Nanobody Design Against a DUF4845 Domain-Containing Protein

A proline stands one residue short of the C-terminus of the target, a DUF4845 domain-containing protein from Gemmatimonadota. Its ring restricts the backbone and presents a small nonpolar face, which makes it the most distinctive residue of the site examined here. Every structure and outcome below comes from computation, and none rests on a measured affinity.

Target sequence: MVTHRGTRWRNRRGMTRIGCLFGLLLFVTGVYYGVNIGSVYMRYWRLVDEMRGQAKVAPGIDDDAIRRRLLHKIEDLGLPEEARKLSINRTYRPREIRINTTYRDTLVLPFFKYIITFNPEAKQPL

Starting nanobody sequence: EVQLVESGGGLVQAGGSLRLSCVASGILSDDDVLAWYRQPPGNERDWVATIYKDDTYYADSVKGRFTVSRDNAKNTLYLQMNSLEPEDTATYYCWDSDRKIWGQGTLVTVSS

This is the structural model for those sequences.
């Protein structure tokens, strides 16, 4: 009678030290990747959140105040100087504000560097 | 889904007062950015007032006459309108900036 598939091979205990070291290296590498990718995207999301906050109160404040607050946030986040080129547009038809910018951020990974282009934008009615 | 319902509109003589209410079907918090807009007959909506936490903002045309406030316990946004002028005649809308929803509007008519 053929025993089937219930055959399970467990890893040998004597090789567990090498497996543990390899697993630790994978874990450390995964944490390193996660931190680097996360920080690039967290800076993007924090800028978008600030832009949305300014857009929500835009009817009550002028463009210079919005620009100053956003430039301060861009400096605090350590974003590239390209991000400081803010476009703040108030239109009458339709009545709305649009705040946007474009910047490139560098994602540094083991053995690789990638440049990611971000286009944060916020719109709200006036 | 959250909805906003305005009430308190009506006919009032110039110089009179009205208080508008906007009741939200969801829970309001101080972090919500809430606003009043108005649409005069035949015109586009105009911003009136915004409230965020303890900060209030007003259009120049209504400063000193209108007061925006909220009661989070009742999930209600208020607009106290004093010294009403015929130019204040409009449909008044409640706006939730975070959820991007409008109320249905309440008509305010100010007669000479």

Residues are numbered sequentially along each chain, rather than by an antibody convention. All edits are to the binder, and each trial is compared with the template, meaning the best design so far. The first template is the starting nanobody, which cannot be placed on the target with confidence.

Trial 1. V33K, in CDR1, is disfavored by the calculation. A short, branched hydrocarbon gives way to a long side chain with a positive charge. Neither design has a dependable position on the target, so no contact explains the result, and valine stays.

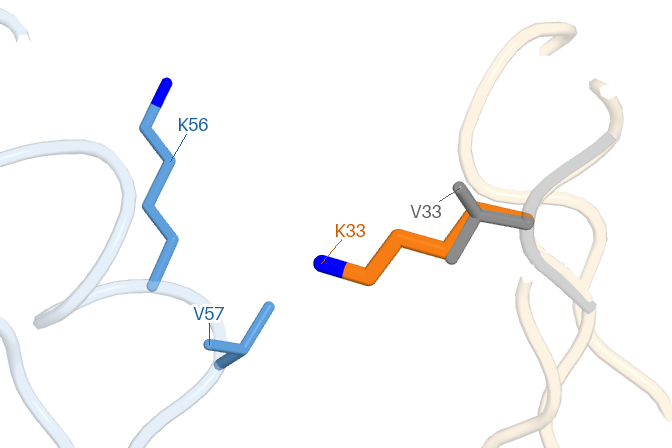
V33K near target K56 and V57, with the old binder laid onto the new pose, the old side chain gray, the new one orange and target residues blue. The close-ups each come from a single predicted structure, whose polar contacts are dashed; the text counts only contacts that most of the models share.

Trial 2. V33I/W95F is also disfavored. The pair lengthens the CDR1 valine by one carbon and replaces an indole in CDR3 with a smaller ring that cannot donate a hydrogen bond. The binding mode remains unresolved, and the two effects cannot be separated.

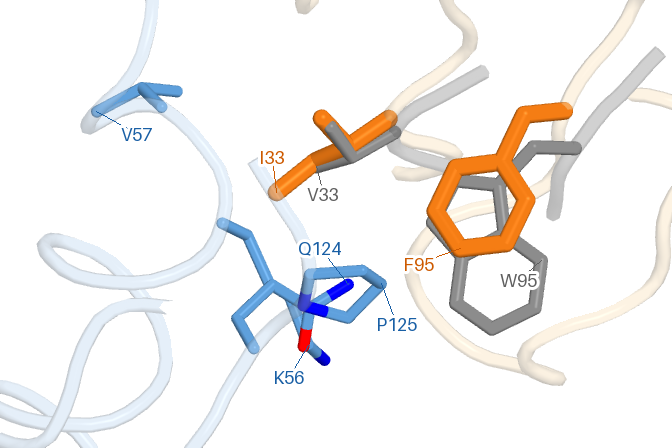
V33I/W95F with target K56, V57, Q124 and P125.

Trial 3. With S97R in CDR3, the calculation disfavors the variant. Arginine brings bulk and positive charge to a position that held a small hydroxyl group. Without a credible model of the complex, it is unclear which property matters.

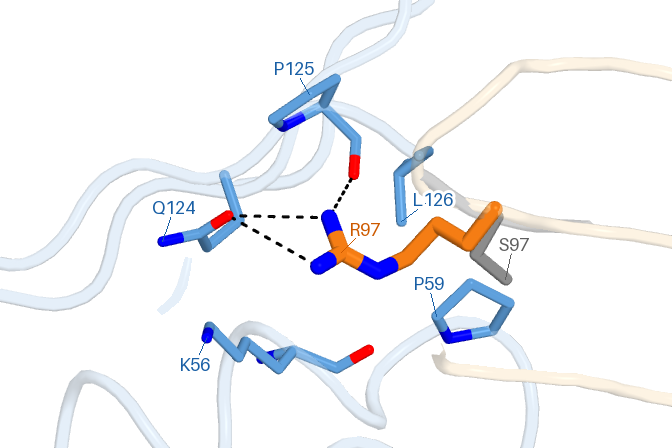
S97R near target K56, P59 and Q124 to L126, with the old binder laid onto the new pose.

Trial 4. Y57R, in CDR2, is disfavored relative to the template. A flat aromatic ring becomes a flexible cation, and the nanobody still finds no definite orientation. Added positive charge may be a poor match for a target already rich in arginine and lysine, although no contact confirms this.

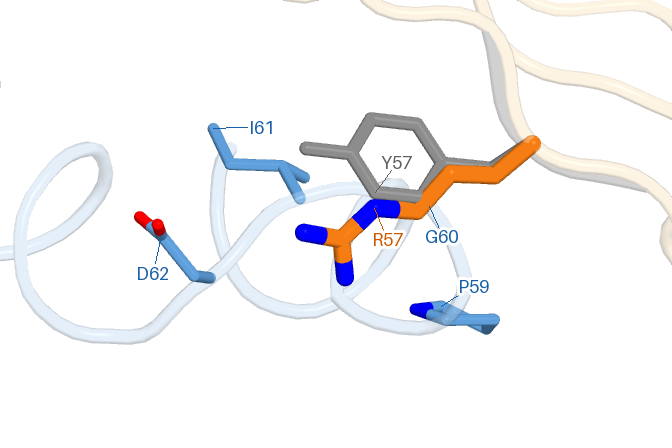
Y57R beside target P59, G60, I61 and D62, with the old binder superimposed on the new pose.

Trial 5. S97L/K100L yields a design that the calculation disfavors. Two leucines make CDR3 more hydrophobic and remove a positive charge, but neither acquires an identifiable partner because the placement stays uncertain. Both edits are dropped.

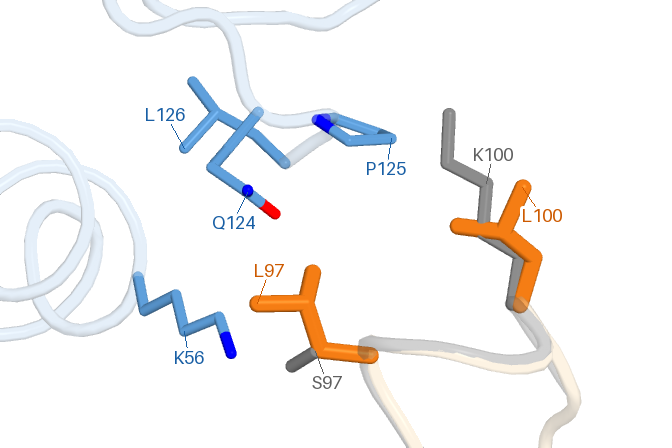
S97L/K100L near target K56 and Q124 to L126, with the old binder overlaid on the new pose.

Trial 6. W95F/S97N is disfavored by the calculation. Within CDR3, the aromatic side chain shrinks while the serine grows into a polar amide. The complex is too poorly defined to show which edit is responsible.

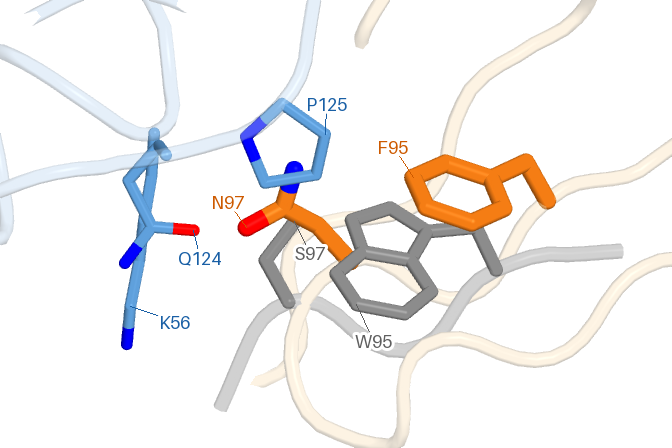
W95F/S97N with target K56, Q124 and P125.

Trial 7. Y57L comes out disfavored. Leucine keeps hydrophobic character at this CDR2 position but gives up the ring and its hydroxyl. Tyrosine thus outranks both a charged and an aliphatic replacement, though there are no trustworthy contacts to say why.

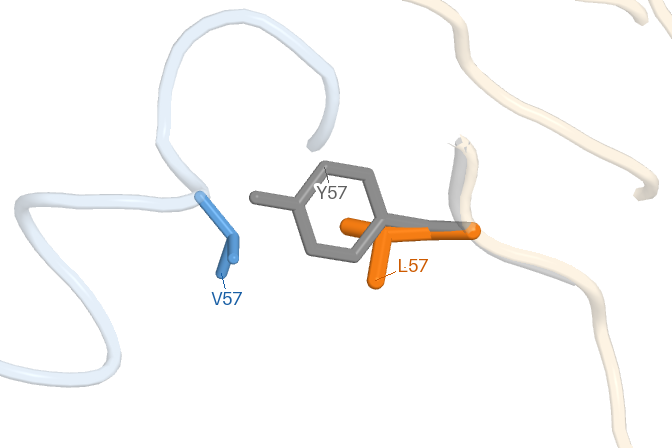
Y57L beside target V57, with the old binder laid onto the new pose.

Trial 8. The pair V33E/D98N is disfavored. It adds a carboxylate to CDR1 and removes one from CDR3, relocating a negative charge without altering the total. No reliable interface emerges to explain the outcome, and the starting sequence remains the template.

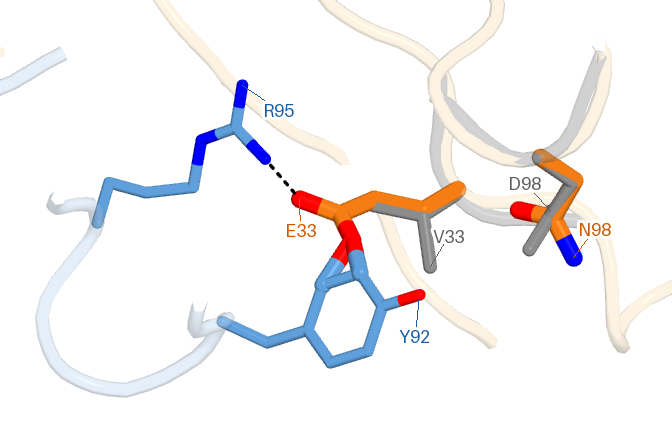
V33E/D98N near target Y92 and R95, with the old binder superimposed on the new pose.

Trial 9. S97A is favored by the calculation and becomes the template. With a single hydroxyl removed from CDR3, the previously unplaced nanobody takes up a defined position. Binder A97 rests against target K56, in a helix, and makes a backbone hydrogen bond to target Q124, in the terminal strand. A methyl group plausibly suits the hydrocarbon stem of the lysine while letting the backbone approach the strand. On that reading, serine is too polar, and arginine, leucine and asparagine are too large.

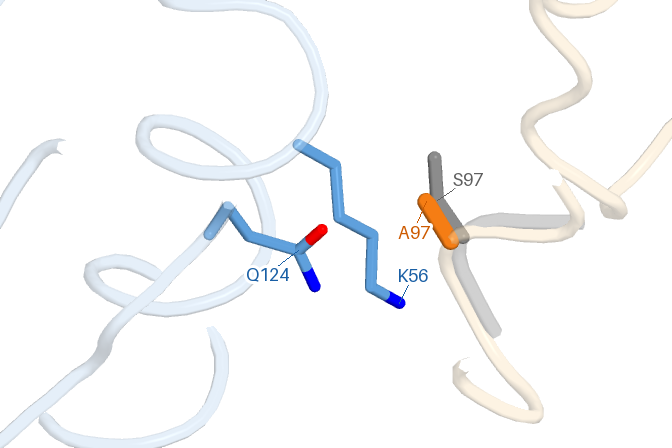
S97A with target K56 and Q124.

Trial 10. A97T/K100E, both in CDR3, is strongly disfavored. In the template, binder A97 links target K56 and Q124, while binder K100 only grazes target K123 and Q124. The variant can no longer be positioned reliably. Threonine restores a hydroxyl and adds a branch, which may crowd the site, but the charge reversal at position 100 could also be responsible.

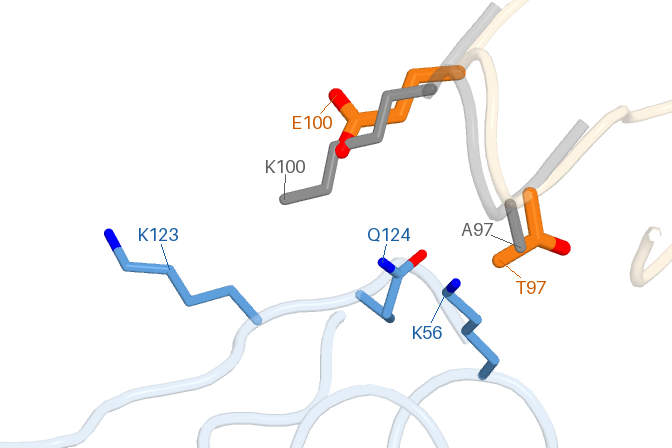
A97T/K100E with target K56, K123 and Q124.

Trial 11. W95Y/D98N gives a design that the calculation favors, and both CDR3 edits are carried forward. Binder W95 lay against the ring of target P125. Y95 preserves that contact and adds a hydrogen bond to target Q124. Meanwhile, binder D98 had packed against target K56 and formed a salt bridge with it, whereas N98 scarcely reaches it. Tyrosine offers both an aromatic face for the proline and a hydroxyl for the glutamine, which may outweigh the lost ion pair, although neither edit is tested alone.

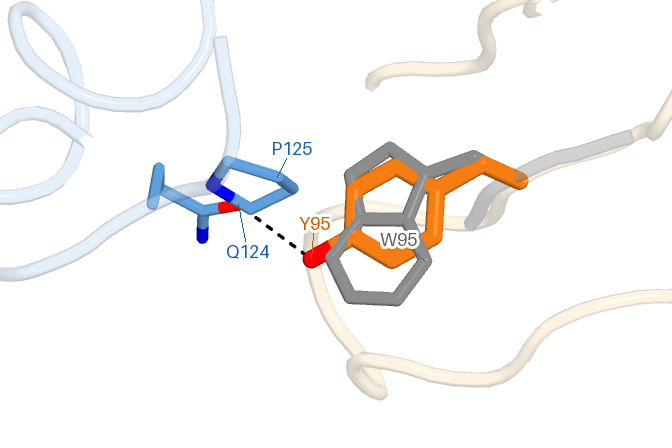
W95Y with target Q124 and P125.

Trial 12. Y57F/Y95L is disfavored by a wide margin. The template's CDR2 residue Y57 covers target V57, G60 and I61, and its Y95 engages target Q124 and P125, but the variant has no dependable binding mode. Both positions lose a hydroxyl, and position 95 also loses its ring. The latter is the greater chemical change, though the cost cannot be assigned to it alone.

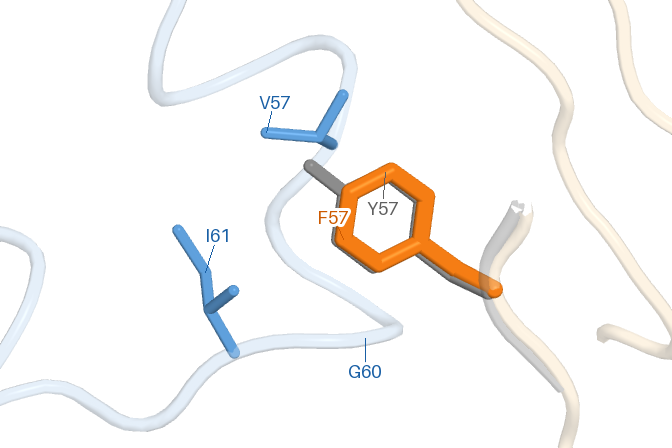
Y57F beside target V57, G60 and I61, with the variant laid onto the earlier design's pose.

Trial 13. Given Y57V/A97I, the calculation strongly disfavors the result, and the docking again becomes uncertain. Valine is probably too short to span target V57, G60 and I61 as tyrosine does. Isoleucine puts a branched side chain where alanine fitted against target K56, and might push the backbone away from target Q124. Either effect could suffice.

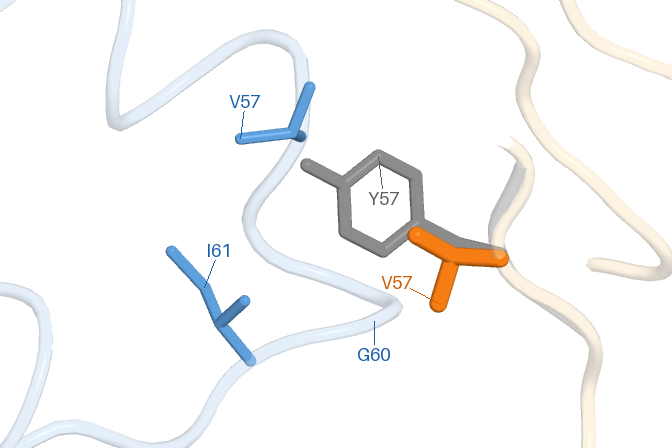
Y57V near target V57, G60 and I61, with the variant superimposed on the earlier design's pose.

Trial 14. Y57H/Y95R is heavily disfavored. Histidine offers a smaller, more polar ring to the nonpolar patch around target G60. Arginine replaces the aromatic partner of target P125 with a positive charge, beside a strand that already carries K123. Both are plausible mismatches, but the variant's placement is too doubtful to distinguish them, and the template keeps both tyrosines.

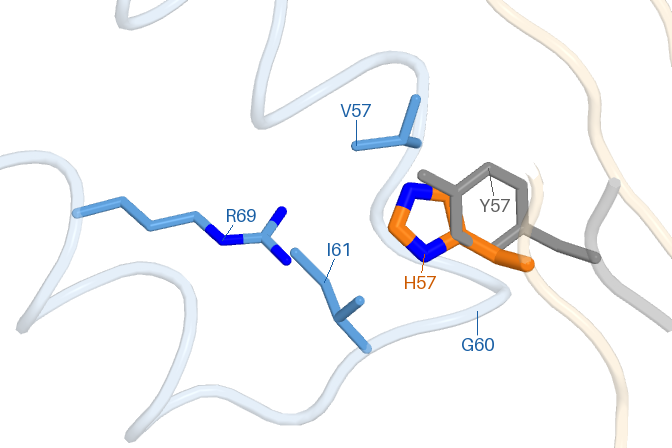
Y57H with target V57, G60, I61 and R69.

Trial 15. V33A/K100Y is favored by the calculation, and both edits enter the template. In CDR3, binder K100 had formed a hydrogen bond to the backbone of target K123. Y100 keeps such a bond, and also lies against target Q124 and hydrogen-bonds to it. In CDR1, A33 touches target K56 as valine did, while binder Y52, in CDR2, gains a contact with target V57. The tyrosine may engage the strand more fully and the alanine may let the helix sit closer, but their shares in the gain are unknown.

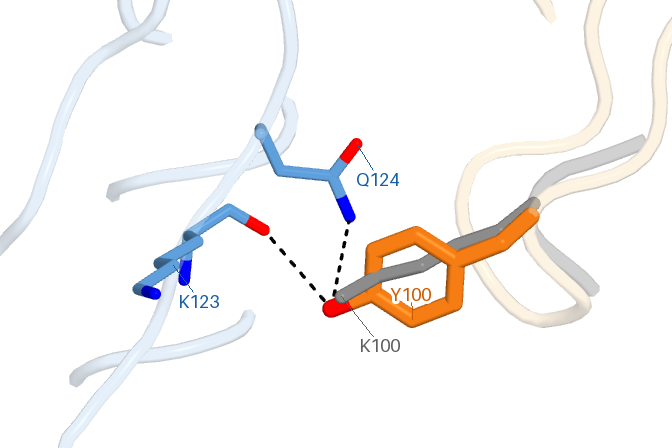
K100Y with target K123 and Q124.

Trial 16. Y95A/Y100V is sharply disfavored. The two CDR3 tyrosines had held target K123, Q124 and P125 between them, and neither replacement keeps a consistent contact. The losses extend to unedited binder residues: Y37 gives up its hydrogen bond to the backbone of target P125, D46 its salt bridge with target R95, and A97 its backbone hydrogen bond to target Q124. A new contact between binder Y52 and target K56 does not compensate. This suggests that one or both tyrosines keep the wider interface aligned.

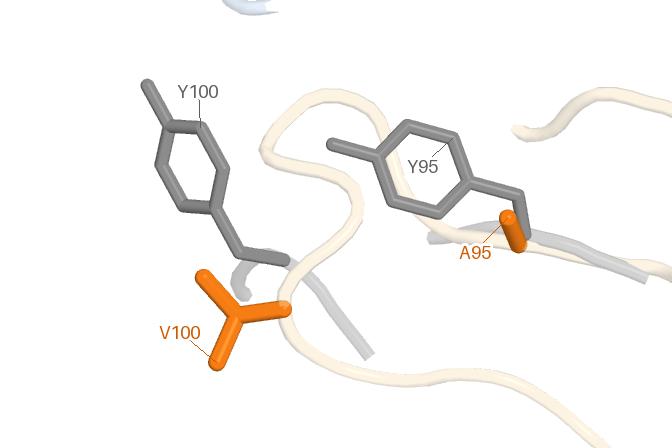
Y95A/Y100V, with the old binder laid onto the new pose and no target residue near enough to draw.

Trial 17. Y57E/A97L is strongly disfavored by the calculation, so the template is unchanged. Glutamate puts a charge where tyrosine covered target V57, G60 and I61, and leucine adds bulk where alanine met target K56 and Q124. The cost of burying a carboxylate and steric crowding are both reasonable explanations, but the variant yields no convincing complex in which to check them.

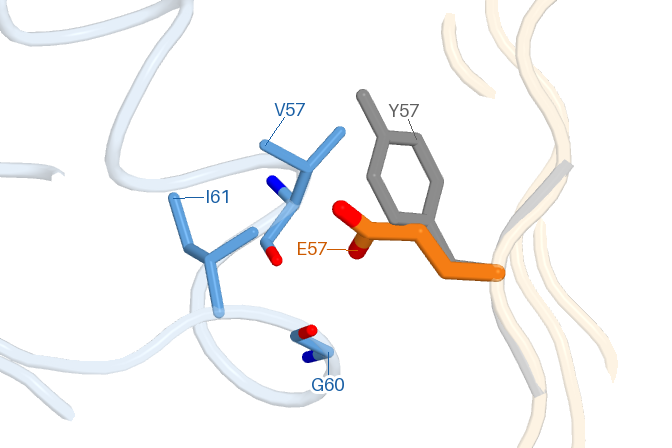
Y57E beside target V57, G60 and I61, with the variant overlaid on the earlier design's pose.

The best design overall is that of trial 15, which carries V33A/W95Y/S97A/D98N/K100Y. The calculation favors it greatly over the starting nanobody, although its interface is predicted with only moderate confidence.

Final nanobody sequence: EVQLVESGGGLVQAGGSLRLSCVASGILSDDDALAWYRQPPGNERDWVATIYKDDTYYADSVKGRFTVSRDNAKNTLYLQMNSLEPEDTATYYCYDANRYIWGQGTLVTVSS

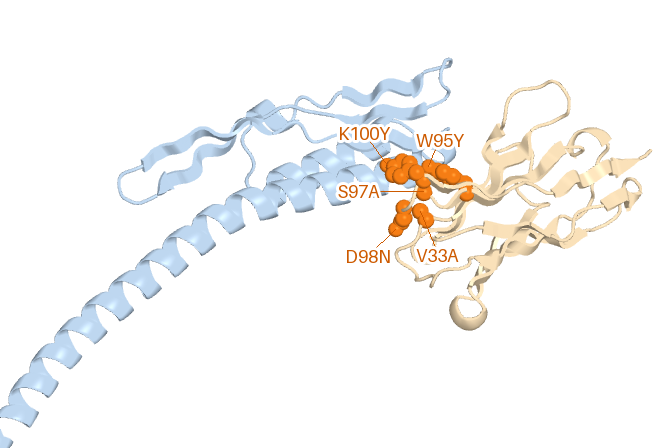
The whole final complex, with the target pale blue, the binder pale orange and the side chains that differ from the start shown as orange spheres.

The predictions favor a binder that engages the target's terminal strand and the neighboring helical surface together. Along the strand, they favor aromatic side chains that can also form hydrogen bonds: binder Y95 meets target Q124 and P125, and binder Y100 meets target K123 and Q124. Framework residues Y37 and W102 add further rings around the proline, with Y37 also reaching target L126. Between strand and helix, binder position 97 appears to need a very small, nonpolar side chain, and alanine there is the only edit favored in isolation. Beside it, binder A33 packs against target K56 and N98 hydrogen-bonds to that lysine in the final model, though each arrived with another edit.

On the helical surface and its adjoining loop, the modelled interface relies on broad aromatic side chains. Binder Y52 covers target G53 and V57, binder W47 covers target P59 and G60, and binder Y57 covers target V57, G60 and I61. The target's loop residue R95 is held by the framework, through a salt bridge with D46 and a backbone hydrogen bond with R45. Of these binder positions only 57 is varied, so the roles of the others rest on the model alone.

The predictions weigh against bulk or polarity at binder position 97, against replacing Y57, and against removing the aromatic rings at positions 95 and 100, with the caution that much of this evidence comes from paired edits. Every variant that introduces a lysine or arginine is also disfavored. What they favor is a tyrosine-rich surface around a compact alanine, with hydrogen-bonding groups directed at the terminal strand.